Biochemist: The target is a protein-tyrosine-phosphatase from Actinomycetes.

Target sequence: MFRVMTVCTGNICRSPMAARMLRRALRDAGLEDDVEVGSSGTSRWELGKPIDPRARAVLEADEIDSASHRAREFDPAWFTDLDLILAMDVDHYDELRELAPDRRAAEKVHMFRGFVDGTGDLDPQDAGISDPWYGTDADFATTHRLIAEALPSLVGWIRDHRDAGIAHR

Starting minibinder: QLSPAEINYNLKQRVKALRAAGYDLANPELRELVEKIQRVQRVMMKIERKERRGEDASEDVRELERLLAQ

Backbone model:
Amino acid sequence: MFRVMTVCTGNICRSPMAARMLRRALRDAGLEDDVEVGSSGTSRWELGKPIDPRARAVLEADEIDSASHRAREFDPAWFTDLDLILAMDVDHYDELRELAPDRRAAEKVHMFRGFVDGTGDLDPQDAGISDPWYGTDADFATTHRLIAEALPSLVGWIRDHRDAGIAHR
Amino acid sequence: QLSPAEINYNLKQRVKALRAAGYDLANPELRELVEKIQRVQRVMMKIERKERRGEDASEDVRELERLLAQ
């Protein structure tokens, strides 16, 4: 089982949206039995809460269910079991790399939107997804679009690397 | 006095109040509040990590107090 986790701050907006959208994309690609996708937050301040209603509305419009989501805190002990850790912005990326117990674990951490451009470097400012919580419904629609843009390359990368991960290199 | 979760909640309630009054991120008052919240959150995260590791967070606590005082 190849294990993927999306991570943001509170685990109520960006990371649960991304995890749910990625899970659907993996299912559509025939990979759902090989790949497990979860999400968590770098803080515990929203612990136990469901996904934000605005994020839920955007996912429901895309026929993606999120009713069972409950916010949880990222546990550094999970580095051993996770294959791919997807930071939603640069702050999450830096925080997760600081939590990593060693270099091999830190190398599992990637920017979620690092998969948008398969050939080049994203400007660090463009590599993150801003927290939509402070905005409007338009910001949640933007978050959905930014996640969707990364999915084709991310699914392709997972397909190629899930075999290597299963074989344990 | 207040826990990080209570601080986070109180600051987010101020954002909800401004949005209910019709403000958006084009408004400098809301934008400044959001920037403050994000800075407060980073400092609170740093404090919590240092405390878990048994490290000294005194400077970070002073920074948090400064940010909350405005």

Structural biologist: All structures and outcomes here are computed rather than measured, with binding effects predicted from modelled interfaces.

Biochemist: What does V to F at position 34 of the binder do?

Structural biologist: It is predicted to diminish binding. V34, in helix 2, rests against target Y134, whereas phenylalanine only grazes it. New contacts form elsewhere, but binder I37 loses Y134 and the hold on target W45 loosens, suggesting that the ring shifts the helix. The starting design remains our baseline.

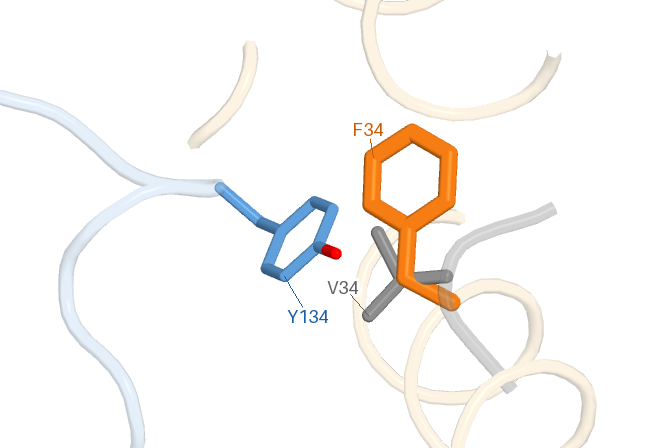
V to F at position 34 beside target Y134, with the old side chain gray, the new one orange and target residues blue. Here and below, any dashes link polar atoms that lie close in one sampled model; the description keeps to bonds found in a majority of the models.

Biochemist: And P to V at position 4 with R to E at position 52?

Structural biologist: That mutant scores far below the baseline. In helix 1, valine touches target W45 as proline does. In helix 2, position 52 trades a salt bridge to target E73 for one to target R44. These contacts don't explain the drop, and neither mutation can be blamed alone.

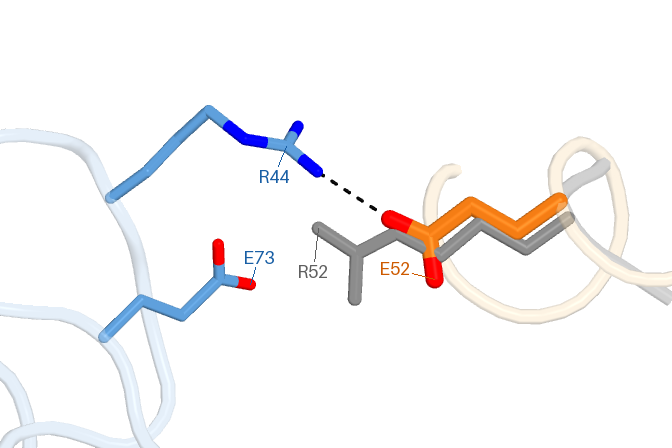
R to E at position 52, with target R44 and E73.

Biochemist: What about M to L at position 45?

Structural biologist: It comes out ahead in the prediction and becomes the baseline. Methionine in helix 2 lies against target T42, S43 and W45, while leucine keeps only S43 and W45. Perhaps the shorter, less flexible side chain settles more easily against that loop.

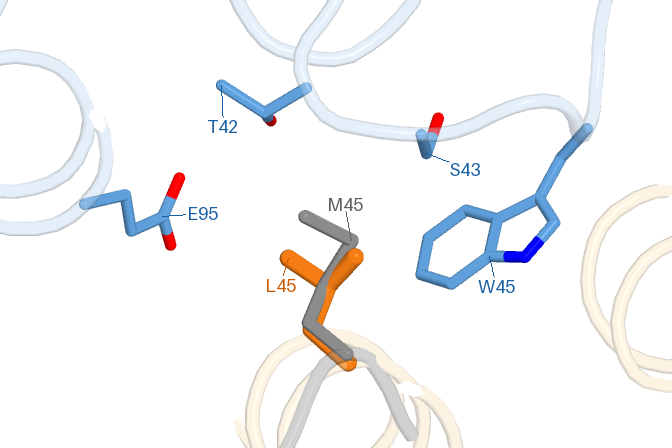
M to L at position 45, with target T42, S43, W45 and E95.

Biochemist: How does K to E at position 16 fare?

Structural biologist: It underperforms in silico, so lysine stays. Either side chain leans on target W133, but further along helix 1, binder P4 and A5 lose touch with target W45. The charge reversal may alter how the helix sits.

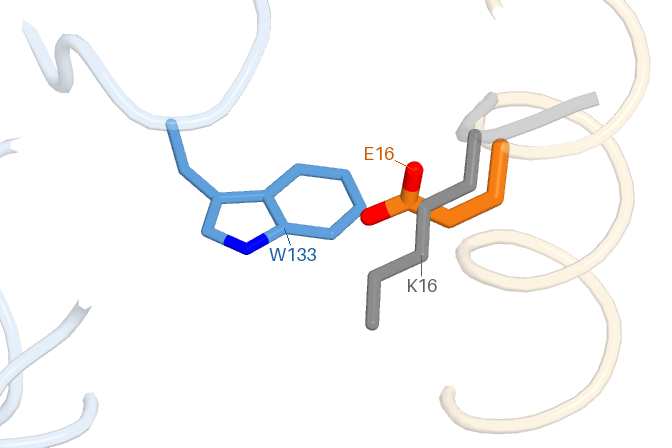
K to E at position 16, beside target W133.

Biochemist: And R to A at position 19?

Structural biologist: It is predicted to diminish binding sharply. R19, in helix 1, hydrogen-bonds to the backbone of target W133 and G135, while alanine makes no lasting contact. Those bonds apparently outweigh the cost of lying near the target's positively charged R54.

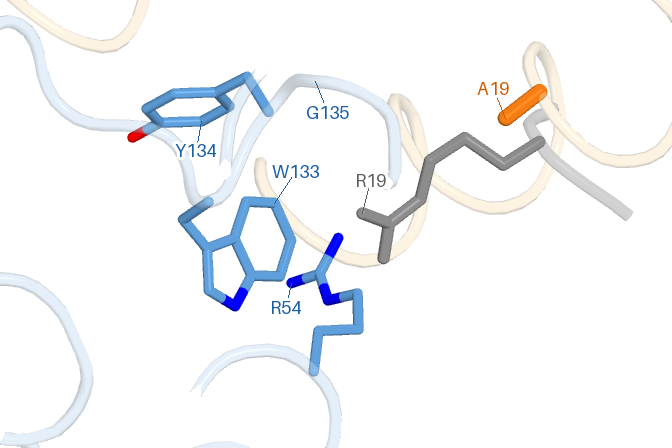
R to A at position 19, with target R54, W133, Y134 and G135.

Biochemist: What about A to G at position 5 with Q to R at position 41?

Structural biologist: The pair comes out behind in the prediction. Arginine in helix 2 keeps glutamine's contact with target W45 and hydrogen bond to Y134, adding a salt bridge to target D131. Glycine largely gives up alanine's contact with W45. It might loosen helix 1, or arginine might be costly to bury, but the effects aren't separated.

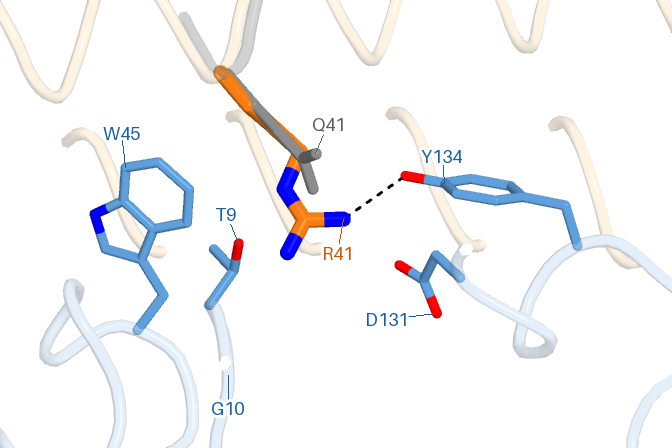
Q to R at position 41, with target T9, G10, W45, D131 and Y134.

Biochemist: And K to H at position 12 with L to N at position 25?

Structural biologist: This mutant scores far below the baseline. Histidine in helix 1 still meets target W133 but lacks lysine's salt bridge to target E46, and binder V15 and K16 lose W133. In the binder's loop, asparagine hydrogen-bonds to target D139, where leucine only brushes Y134 and G135. The lost bridge is a plausible cause, though either mutation could contribute.

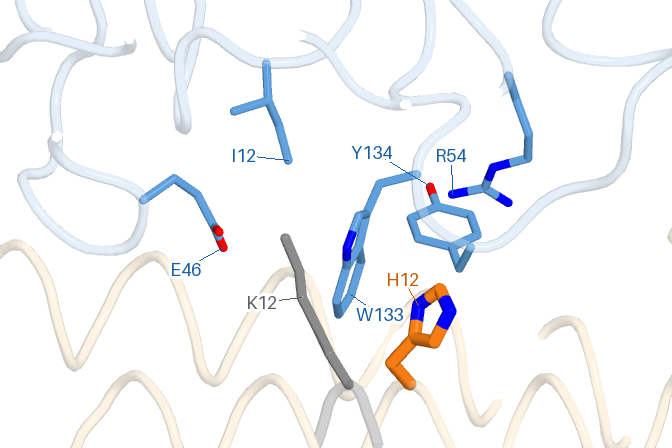
K to H at position 12, with target I12, E46, R54, W133 and Y134.

Biochemist: What about K to Q at position 12 with Q to K at position 38?

Structural biologist: It underperforms badly in silico. Q12 keeps target W133 without the E46 bridge, and K38, in helix 2, loses glutamine's faint touch on target Y134. Helix 1 also sheds contacts with target W45 and G135. Both mutants lacking K12 suggest that its charge matters, although neither isolates it.

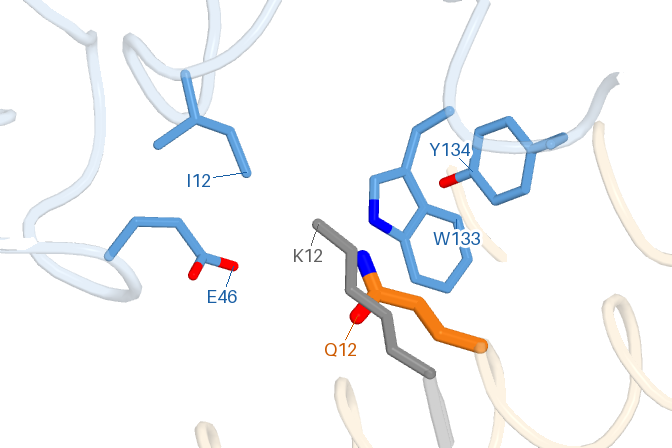
K to Q at position 12, with target I12, E46, W133 and Y134.

Biochemist: How does P to L at position 4 do?

Structural biologist: It scores below the baseline. Proline sits against target W45, whereas leucine finds no stable contact, and neighbouring binder A5 loses W45 too. Proline often suits the start of a helix, so its rigid shape may help position this end.

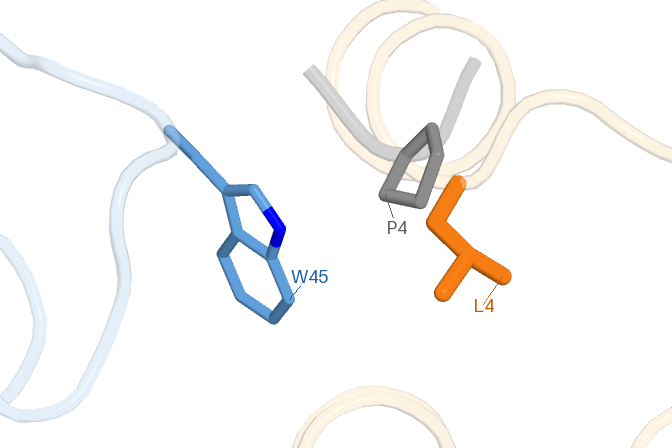
P to L at position 4, beside target W45.

Biochemist: And R to E at position 52 alone?

Structural biologist: It is predicted to boost binding, and joins L45 in the baseline. Arginine bridges to target E73, while glutamate bridges to target R44 despite the like charge of E73 nearby. Pairing with R44 seems the more favorable choice. This points to V4 as the liability in the earlier pair, although that mutant also has methionine at position 45.

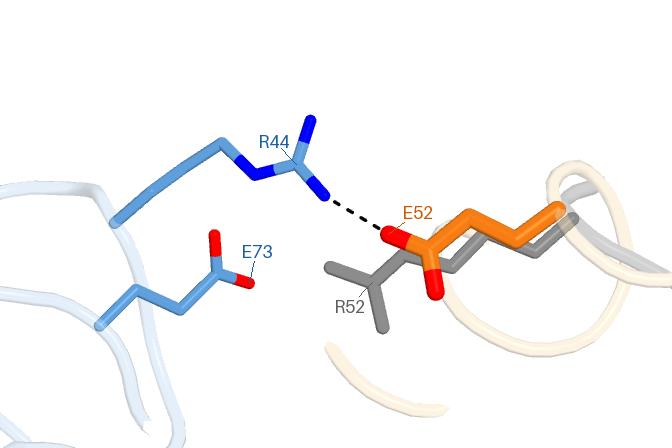
R to E at position 52, with target R44 and E73.

Biochemist: What does M to F at position 44 do?

Structural biologist: It comes out far behind in the prediction. M44, in helix 2, nestles against target W45. The mutant cannot be placed reliably on the target, so its contacts are unknown. A rigid ring may not fit where methionine can bend.

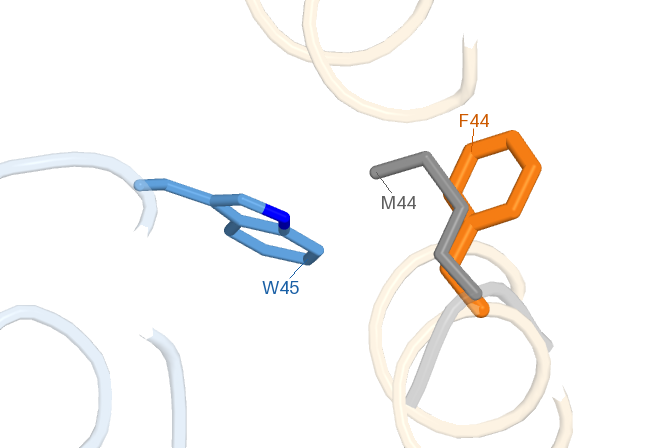
M to F at position 44, beside target W45.

Biochemist: And I to L at position 37?

Structural biologist: It scores far below the baseline. Both side chains reach from helix 2 to target Y134. Binder R19 gains a hydrogen bond to that residue's backbone, while binder E48 stops resting against target W45. Such modest changes don't readily explain so large a drop.

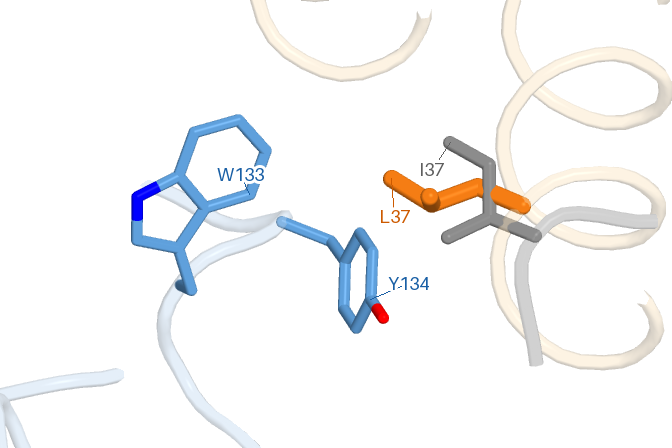
I to L at position 37, with target W133 and Y134.

Biochemist: What about Q to M at position 38 with E to K at position 48?

Structural biologist: Together they are predicted to diminish binding greatly. In the baseline's helix 2, Q38 skims target Y134, and E48 lies against target W45 and hydrogen-bonds to it. The mutant has no trustworthy modelled arrangement. Lysine cannot accept a hydrogen bond from tryptophan, which might matter, but methionine could share the blame.

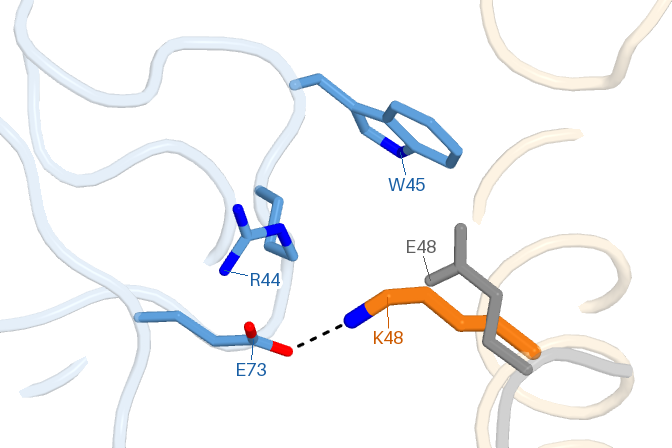
E to K at position 48, with target R44, W45 and E73.

Biochemist: How does A to Y at position 5 fare?

Structural biologist: It underperforms heavily in silico. Tyrosine contacts target W45 as alanine does, but binder E48 loses its close fit there. The bulkier side chain may disturb how W45 sits between the helices.

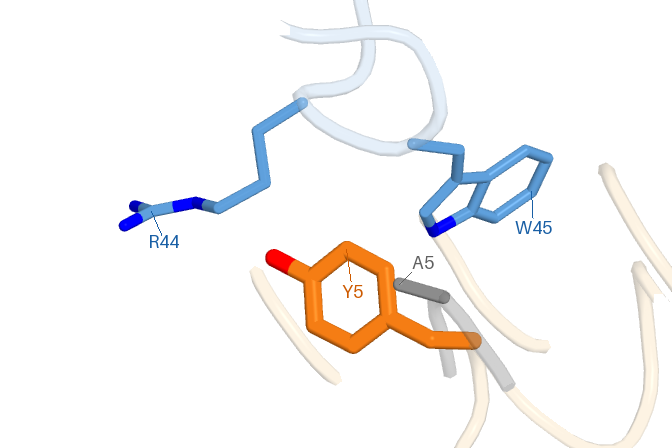
A to Y at position 5, with target R44 and W45.

Biochemist: And A to F at position 5 with Q to Y at position 41?

Structural biologist: That mutant comes out far behind in the prediction. Both positions still touch target W45, and Y41 hydrogen-bonds to target Y134. Helix 1 gains contacts with Y134, but binder I37 loses it, while binder M44 leaves W45 and E48 loses its hydrogen bond there. Crowding would fit both aromatic replacements at position 5, though Y41 may contribute.

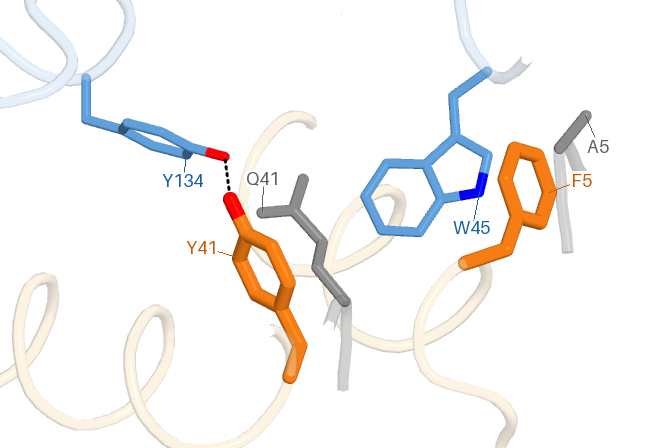
Q to Y at position 41 and A to F at position 5, with target W45 and Y134.

Biochemist: What about D to T at position 24 with L to Y at position 30?

Structural biologist: The pair outperforms the baseline in silico and is kept. Neither original residue engages the target consistently. Now T24, in the loop, meets target T136, and Y30, in helix 2, hydrogen-bonds to the backbone of target Y134. Binder R19 and Q38 settle against W133 and Y134 respectively, although R19 loses its bond to G135 and binder P4 leaves W45. A broader grip on this stretch may explain the gain, which cannot be assigned to either mutation alone.

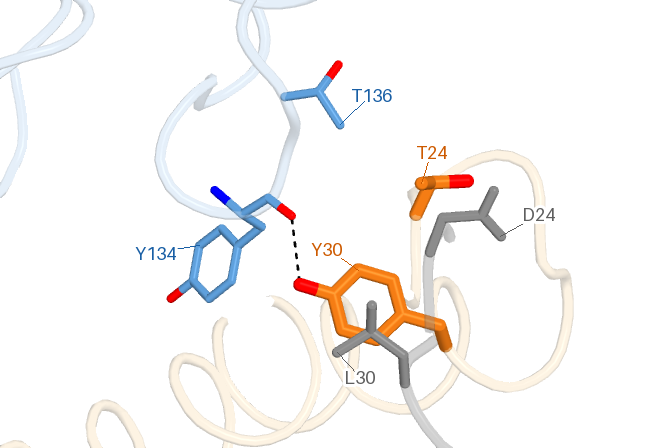
L to Y at position 30 and D to T at position 24, with target Y134 and T136.

Biochemist: Which design is best overall?

Structural biologist: The one carrying T24, Y30, L45 and E52. It scores far above the starting design, and its interface is predicted with confidence.

Final sequence: QLSPAEINYNLKQRVKALRAAGYTLANPEYRELVEKIQRVQRVMLKIERKEERGEDASEDVRELERLLAQ

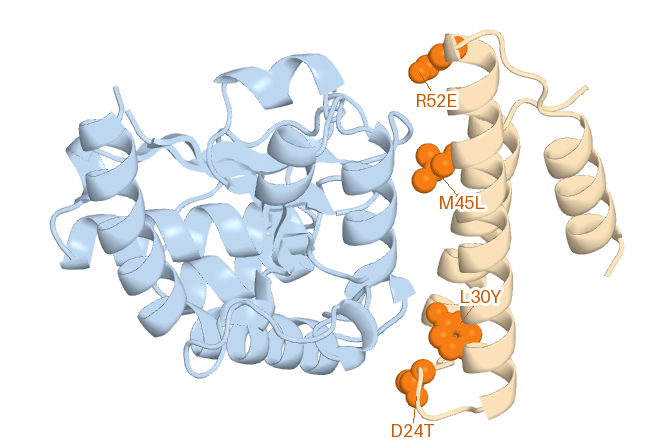
The final complex, with the target pale blue, the binder pale orange and side chains that differ from the start as orange spheres.

Biochemist: So what does this target want from a binder?

Structural biologist: The predictions favor a close fit around its aromatic residues W45, W133 and Y134. Around W45, the binder offers leucine at 45, flexible methionine at 44, a hydrogen-bonding glutamate at 48, and polar N8 and Q41, with proline at 4 and a small alanine at 5 nearby. Against W133 and Y134, it uses compact hydrophobic V15, V34 and I37, lysine at 16, and arginine at 19 to reach the backbone. T24 and Y30 together extend that surface.

Around these patches, the favored design matches charges: binder K12 with target E46, binder R42 and R49 with target D91 and E95, and binder E52 with target R44.

The predictions argue against aromatic rings at binder positions 5, 34 and 44, leucine at 37, glutamate at 16, and replacing P4 or shortening R19. Removing the charge at 12 or reversing it at 48 also looks unfavorable, although that evidence comes only from paired mutations.